# Reading a minibinder's interface with a DUF3168 protein

The starting design is a 76-residue helical minibinder against a DUF3168 domain-containing protein from a Micromonosporaceae bacterium. All structures and outcomes here are computed: plausible, but never measured.

Target sequence: MARATIIERMISKGQLVPYLFAQDAVADAQTAVAMNIMETTATTSTLPVTEYVIPWDFEVVGISIVSSEARTAGTLTVDATIDGTVTGLQAILDATNTIRDTGIQVRGSDVALAGARIGVKLTTASWTPVTGDIAVVVYAIVSLENI

Starting design: SKEDEDLVRTLMQAVQDPKYVPEAIRMLEENLARAEMPAAKRLTTLMIDYLKNGEYGKAAPIVIMVHNYLYIYENN

Co-folded model of the target and the binder:
């Protein structure tokens, strides 16, 4: 069994791609609310776009959140999703991480085939202040094997 | 490996100095012959074609990707 060529090994390593989500003036009492990818208002719009459709096989590996204002009470949880189903990958703003947090996932945990969707679901519990804006990034490793 | 380092060095030379192009192509053709992944075959063929046609500006970014993969991600 011959070793793969360097170019094969490079392509198999994949590419790290960030996927961006945002919400302005994050309200309390959100329960697993899908975050928008093209606008920052809450997902109360009549035609929300909340997921990236990924044309290659991928693996969700990381998540980050940052807020414009420090938490004063409660928790704000963001969960990465594949095809609407929450993964084990999350970030949480709480008493310890009041402005920013990150999460990383064990490789192999959150793998999906081309055509699957990446999203973020947001949950706020007794959350203050409700004036802060958040940005969330989900990081995926995207396969180039089919280019 | 020594073979991979020799390939990457020769590719880097070839995009800067045409006298290295024949050797770079020979090495790429050897890699192409044993590649099994379709995407790798297409990318290797693309590099060969760019070098043959003197399109060094198009070859160089690909060569740099391979160089960076070897020295940053594989060889630490």
């Amino acid at each position: 069994m011959a070793r793969a060529t360097i170019i094969e090994r490079m392509i198999s390593k994949g590419q790290l791609v960030p996927y961006l989500f945002a919400q302005d003036a994050v309200a309390d009492a959100q329960t697993a609310v899908a975050m928008n990818i093209m606008e920052t208002t809450a997902t109360t719009s009549t035609l929300p776009v909340t997921e990236y459709v990924i044309p290659w096989d991928f693996e969700v590996v990381g998540i980050s959140i940052v807020s414009s204002e420090a938490r004063t009470a409660g928790t704000l949880t963001v969960d990465a999703t594949i095809d609407g189903t929450v993964t084990g990958l999350q970030a949480i703003l709480d008493a310890t991480n009041t402005i920013r947090d990150t999460g990383i996932q064990v490789r192999g945990s959150d793998v999906a085939l081309a055509g699957a969707r990446i999203g973020v679901k947001l949950t706020t519990a007794s959350w203050t202040p409700v004036t802060g804006d958040i940005a969330v990034v989900v990081y995926a490793i995207v396969s180039l094997e089919n280019i | 490996s020594k073979e991979d380092e020799d390939l990457v060095r020769t590719l880097m030379q070839a995009v800067q100095d045409p006298k290295y192009v024949p050797e770079a192509i020979r090495m790429l053709e050897e890699n192409l012959a044993r590649a099994e992944m379709p995407a790798a075959k297409r990318l290797t063929t693309l590099m060969i074609d760019y070098l043959k046609n003197g399109e060094y500006g198009k070859a160089a970014p690909i060569v740099i990707m391979v160089h960076n993969y070897l020295y940053i991600y594989e060889n630490n």

Binder helices 3 and 4 lie against the target's I6, I7, M10 and I11, while binder D4 and E74 form salt bridges with target R3 and R9. Each design alters the working design, the best so far, and replaces it only if predicted to bind better. Residues are the binder's unless marked as the target's.

## Around the target's first helix

If the working design acquires D4V/A35L/V66F/L70I, which way is binding predicted to move? D4 pairs with target R3 and R9, A35 grazes target E8, and V66 and L70 touch target I6.

Result: Downward, with no reliable pose. Lost salt bridges or crowding by phenylalanine could be responsible.

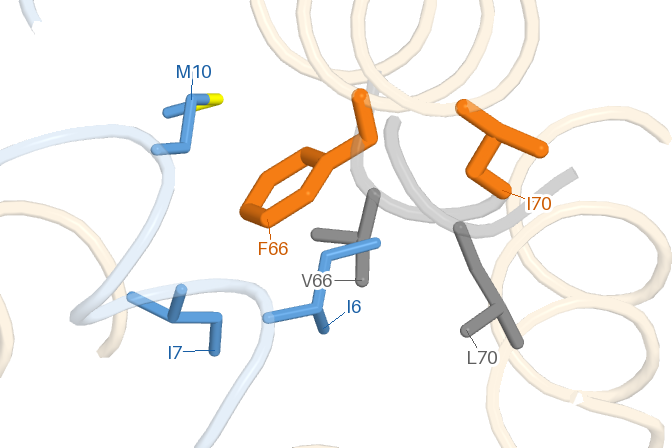
V66F/L70I near target I6, I7 and M10, with old side chains gray, new ones orange and target residues blue. In every panel, a dashed line is a polar contact in that particular model; the text goes by what most predictions agree on, which may be fewer bonds.

Weaker or stronger: the binder with L7W/N31Q/P61I? L7 brushes target I6, N31 meets target T5, and P61 has no steady partner.

Result: Neither, by prediction. W7 packs against target I6 and I7, but A40 and M47 lose target I7, perhaps cancelling the gain.

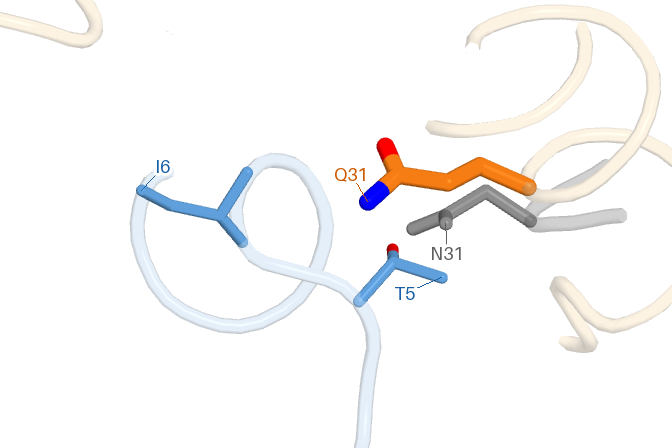
N31Q near target T5 and I6.

What happens to predicted binding with N31V/L70R? N31 rests on target T5, and L70 on target I6.

Result: It stays about level. Both replacements keep those partners, with arginine's hydrocarbon stem possibly standing in for leucine.

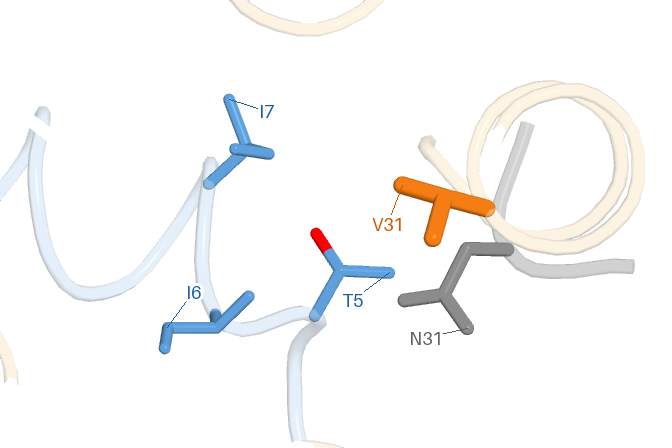
N31V near target T5, I6 and I7.

In which direction does N31L/T44F/Y69Q shift modelled binding? N31 touches target T5, T44 grazes target I7, and Y69 spans target I6, R9, M10 and K13.

Result: Downward, without a dependable pose. Removing the broad tyrosine ring is one plausible cause.

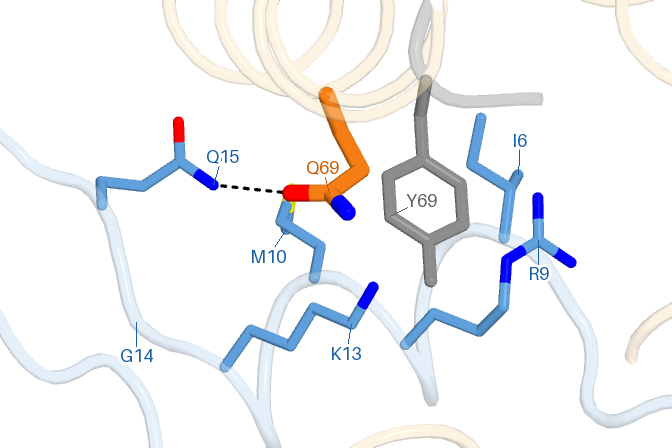
Y69Q near target I6, R9, M10 and K13.

## The face of helix 3

Is L43F/L46Q/I72K harmful or helpful to the modelled complex? L43 touches target I7; L46 and I72 lack steady partners.

Result: Helpful, so this becomes the working design. The pose shifts, and F43 reaches target I7, M10, I11, E59, R107, G108 and V111. Q46 hydrogen-bonds to target S109, and K72 meets target E145. The ring seems to link the target's helix and loop, though all three substitutions may contribute.

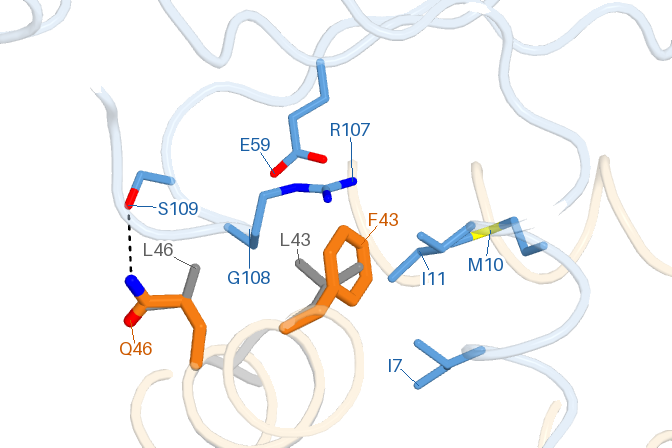
L43F/L46Q near target I7, M10, R107 and S109, with the old binder overlaid on the new pose.

Does A35S/F43Y/D49E/P61I improve predicted binding? A35 touches target E8, F43 occupies its pocket, D49 has no steady partner, and P61 skims target V111 and L113.

Result: Yes, and all four carry forward. S35 and Y43 hydrogen-bond to target E8 and E59 respectively, I61 packs against target V111 and A112, and E49 stays unengaged. Any of these new contacts could help.

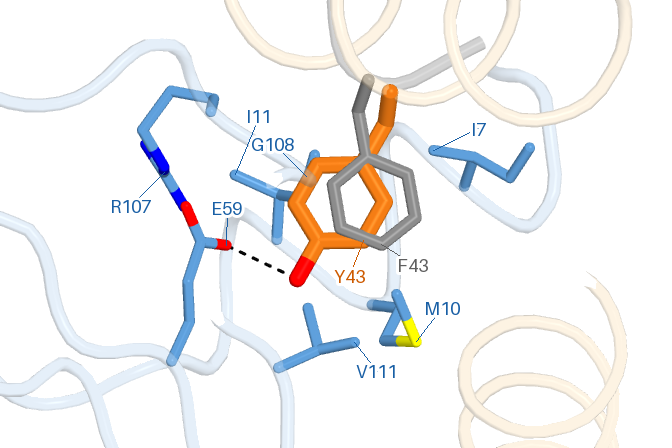
F43Y among target I7, M10, E59 and R107.

If the working design gains R42A/Y43F, where is binding expected to go? R42 lies against target R107, and Y43 hydrogen-bonds to target E59.

Result: Upward, giving a new working design. F43 keeps the ring's packing, and A42 still touches target R107. Removing a positive charge beside that arginine may help, and the hydroxyl appears dispensable.

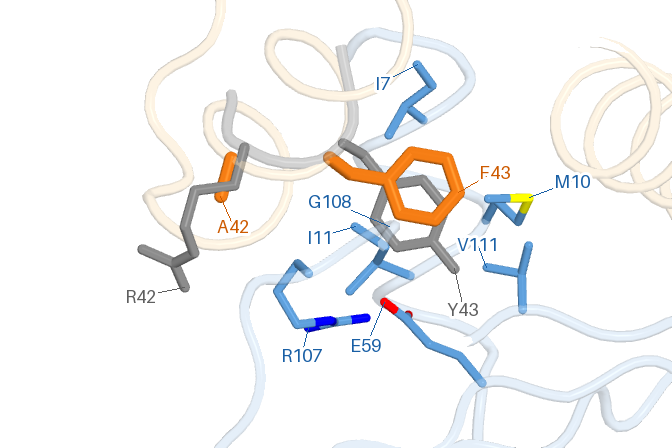
R42A/Y43F near target I7, E59 and R107.

## Helix 4 and the rim

Weaker or stronger: the binder with E36R/Y69D/Y73H? E36's backbone bonds to target E8, Y69 covers target I6, R9, M10 and K13, and Y73 touches target K13, L144 and E145.

Result: Predicted weaker. R36 keeps the backbone bond. D69 gains a salt bridge to target K13 but loses target I6 and R9, while H73 loses target L144. Charge pairing seems a poor exchange for aromatic coverage.

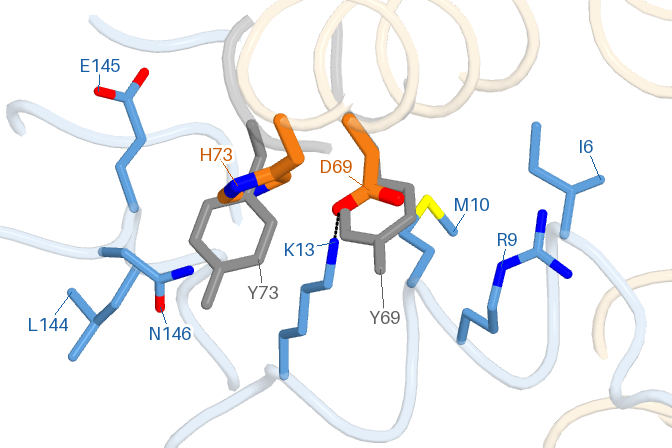
Y69D/Y73H near target M10, K13, L144 and E145.

What becomes of modelled binding with A40K/V66I/Y73K? A40 sits against target I7 and E8, V66 against target I6 and M10, and Y73 beside target K13.

Result: It deteriorates sharply, leaving no trustworthy pose. Lysine may be too large at 40, or repelled by target K13 at 73.

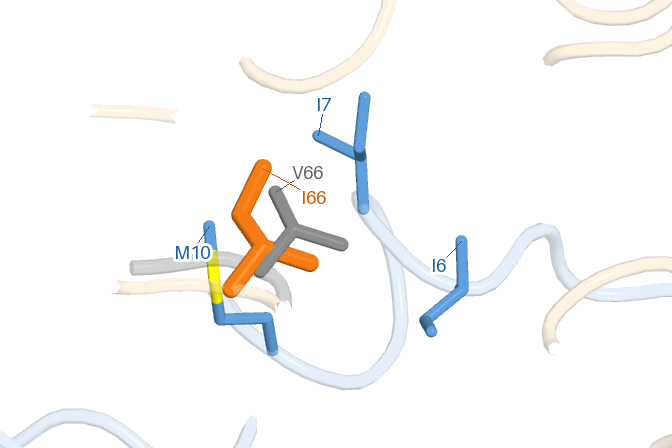
V66I near target I6, I7 and M10, overlaid on the earlier pose.

Which way does N31Q/H67R move predicted binding? N31 touches target T5; H67 has no steady partner.

Result: Downward. Q31 keeps its contact and R67 finds none, while R34 loses its hydrogen bond to target R3's backbone. The substituted residues' own contacts do not explain the decline.

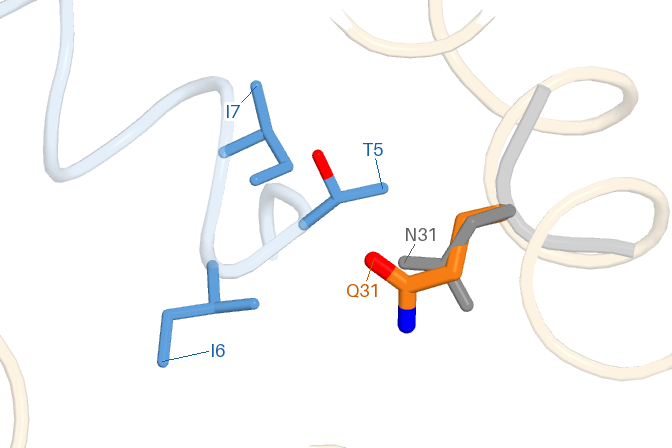
N31Q near target T5, I6 and I7.

Is F43Y/M65L/K72L/E74Y harmful or helpful? F43 fills its pocket, M65 touches target D57 and V111, K72 meets target E145, and E74 pairs with target R9.

Result: Very harmful in the prediction, with the pose uncertain. Tyrosine was accommodated at 43 earlier, so suspicion falls more on the others, especially the lost charges.

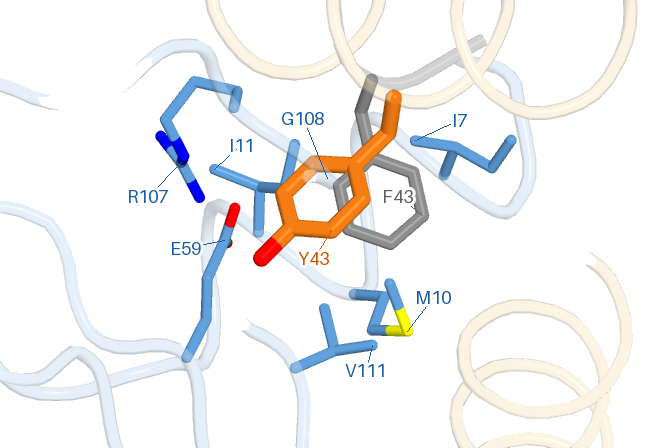
F43Y near target I7, M10 and E59, overlaid on the earlier pose.

## The core and its surrounding loops

Is A39Q/A40Y an improvement in predicted binding? A39 touches target I11 and R107; A40 touches target I7 and E8.

Result: No, a large regression. Q39 only grazes target R107, Y40 leaves target I7 for I11 and S12, and M37 loses its backbone bond to target E8. Bulk here probably prevents a close approach.

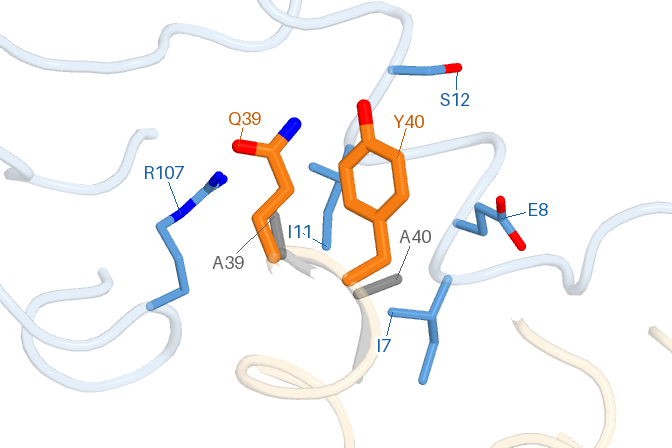
A39Q/A40Y near target I7, E8, I11 and R107.

If the working design takes Q46S/Y50T/M65I, which way should modelled binding move? Q46 hydrogen-bonds to target S109, Y50 skims target G108 and S109, and M65 touches target D57 and V111.

Result: Downward. I65 adds contacts with target M10 and A112, but S46 loses the hydrogen bond and T50 disengages. Both may be too short for the target's loop.

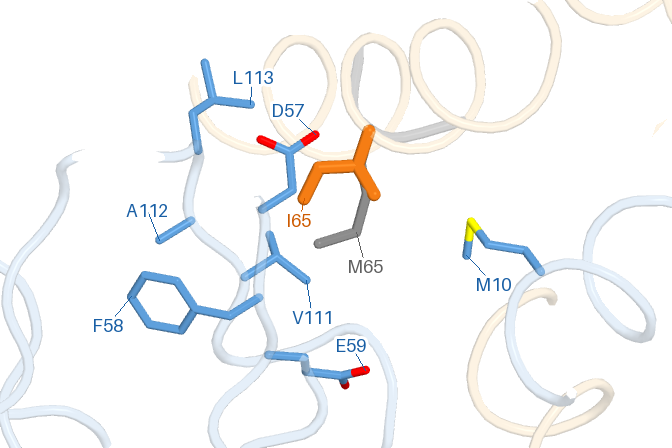
M65I near target M10, D57, V111 and A112.

Weaker or stronger: the binder with D4E/Q46T/M65Y/N68E? D4 pairs with target R9, Q46 bonds to target S109, and M65 and N68 meet target D57, the latter by a hydrogen bond.

Result: Predicted much weaker, with no settled pose. Placing glutamate beside target D57 could cause repulsion, among other possible problems.

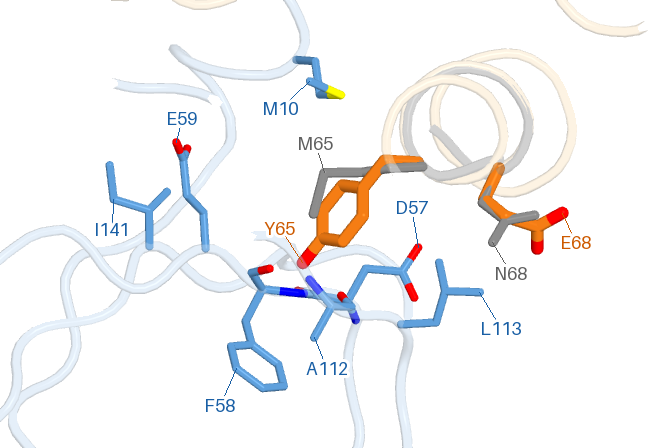
M65Y/N68E near target M10, D57 and F58, overlaid on the earlier pose.

What happens to computed binding with D4P/A40Q/K72R? D4 pairs with target R9, A40 abuts target I7 and E8, and K72 meets target E145.

Result: It falls steeply, and no pose is reliable. Proline removes a charge and may disturb helix 1, while glutamine may crowd position 40.

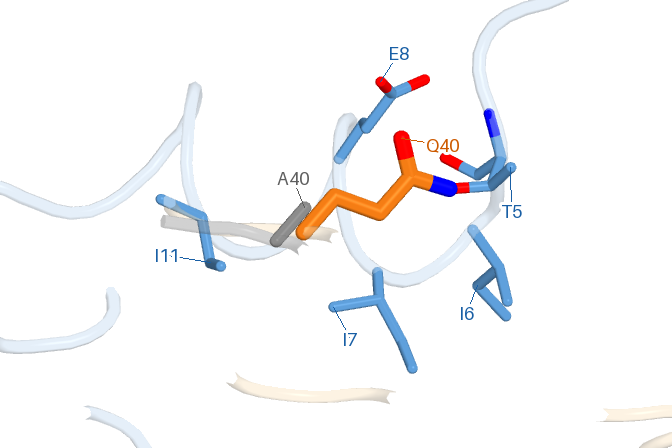
A40Q near target I7, E8 and I11, overlaid on the earlier pose.

In which direction does Q46Y/K72R/E74Q take predicted binding? Q46 bonds to target S109, K72 touches target E145, and E74 pairs with target R9.

Result: Far downward. Y46 packs along target V106, G108 and S109 without the hydrogen bond, R72 only brushes target E145, and Q74 loses the salt bridge. Extra packing apparently cannot replace these polar contacts.

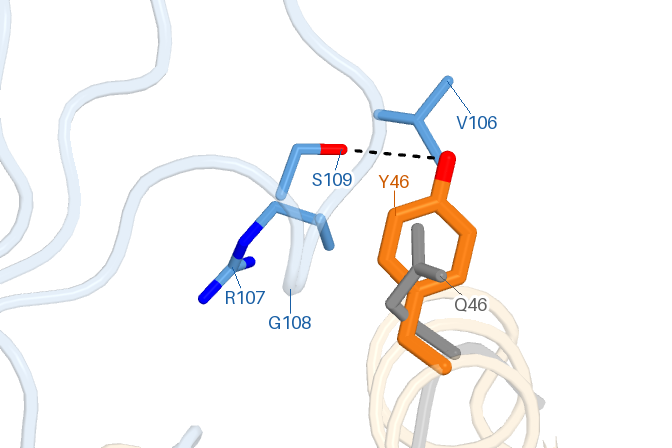
Q46Y near target V106, G108 and S109.

Is S35E/I64E/K72Y harmful or helpful to the modelled complex? S35 hydrogen-bonds to target E8, I64 rests on target L113, and K72 meets target E145.

Result: Very harmful, with no convincing pose. The glutamates would face an acid and a hydrophobic side chain, both likely mismatches.

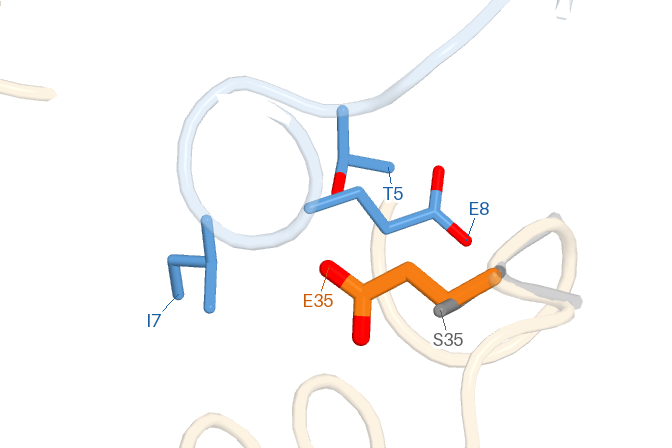
S35E near target T5, I7 and E8, overlaid on the earlier pose.

Does N31Q/A42R/F43L/Q46L improve predicted binding? N31 touches target T5, A42 meets target R107, F43 fills its pocket, and Q46 bonds to target S109.

Result: No, it is a large regression. Q31 keeps its partner, but the other three revert to their starting identities and contacts: R42 bonds to target I147's backbone, L43 touches only target I7, and L46 disengages. Losing hold of the target's R107–S109 loop is the likely reason.

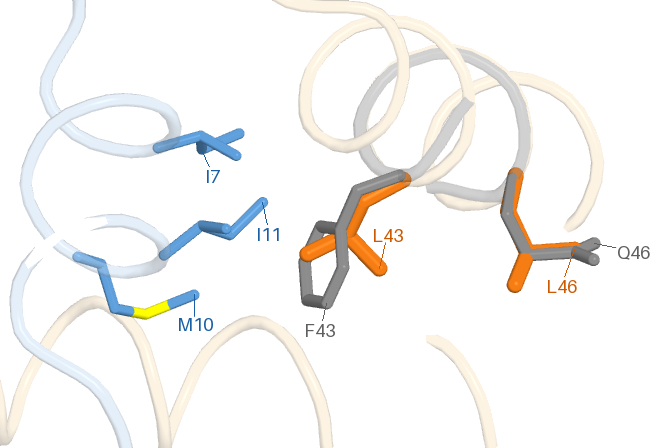
F43L/Q46L near target I7, M10 and I11, with the old binder overlaid on the new pose.

## What this target wants

The best design carries A35S/R42A/L43F/L46Q/D49E/P61I/I72K. It has a confidently modelled interface and is predicted to bind far better than the start.

Final design: SKEDEDLVRTLMQAVQDPKYVPEAIRMLEENLARSEMPAAKAFTTQMIEYLKNGEYGKAAIIVIMVHNYLYKYENN

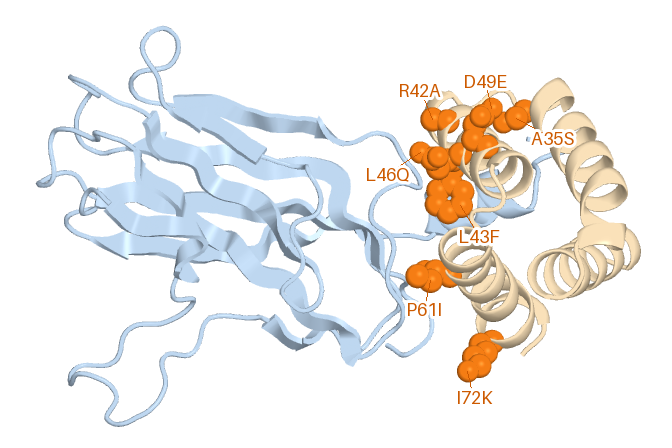
The final complex, with the target pale blue, the binder pale orange and changed side chains as orange spheres.

The predictions favor an aromatic ring at 43 between the target's first helix and R107 loop, small residues at 39, 40 and 42, and glutamine at 46 reaching target S109. On helix 4, they favor hydrophobic side chains at 61 and 64–66, and tyrosines at 69 and 73. Around the rim, S35, N68 and K72 suit target E8, D57 and E145, while D4 and E74 complement target R9.

Because substitutions always came in groups, individual roles remain inferences. The predictions argue against adding bulk at 40, stripping the aromatic rings or rim charges, and placing acids opposite target E8 or D57.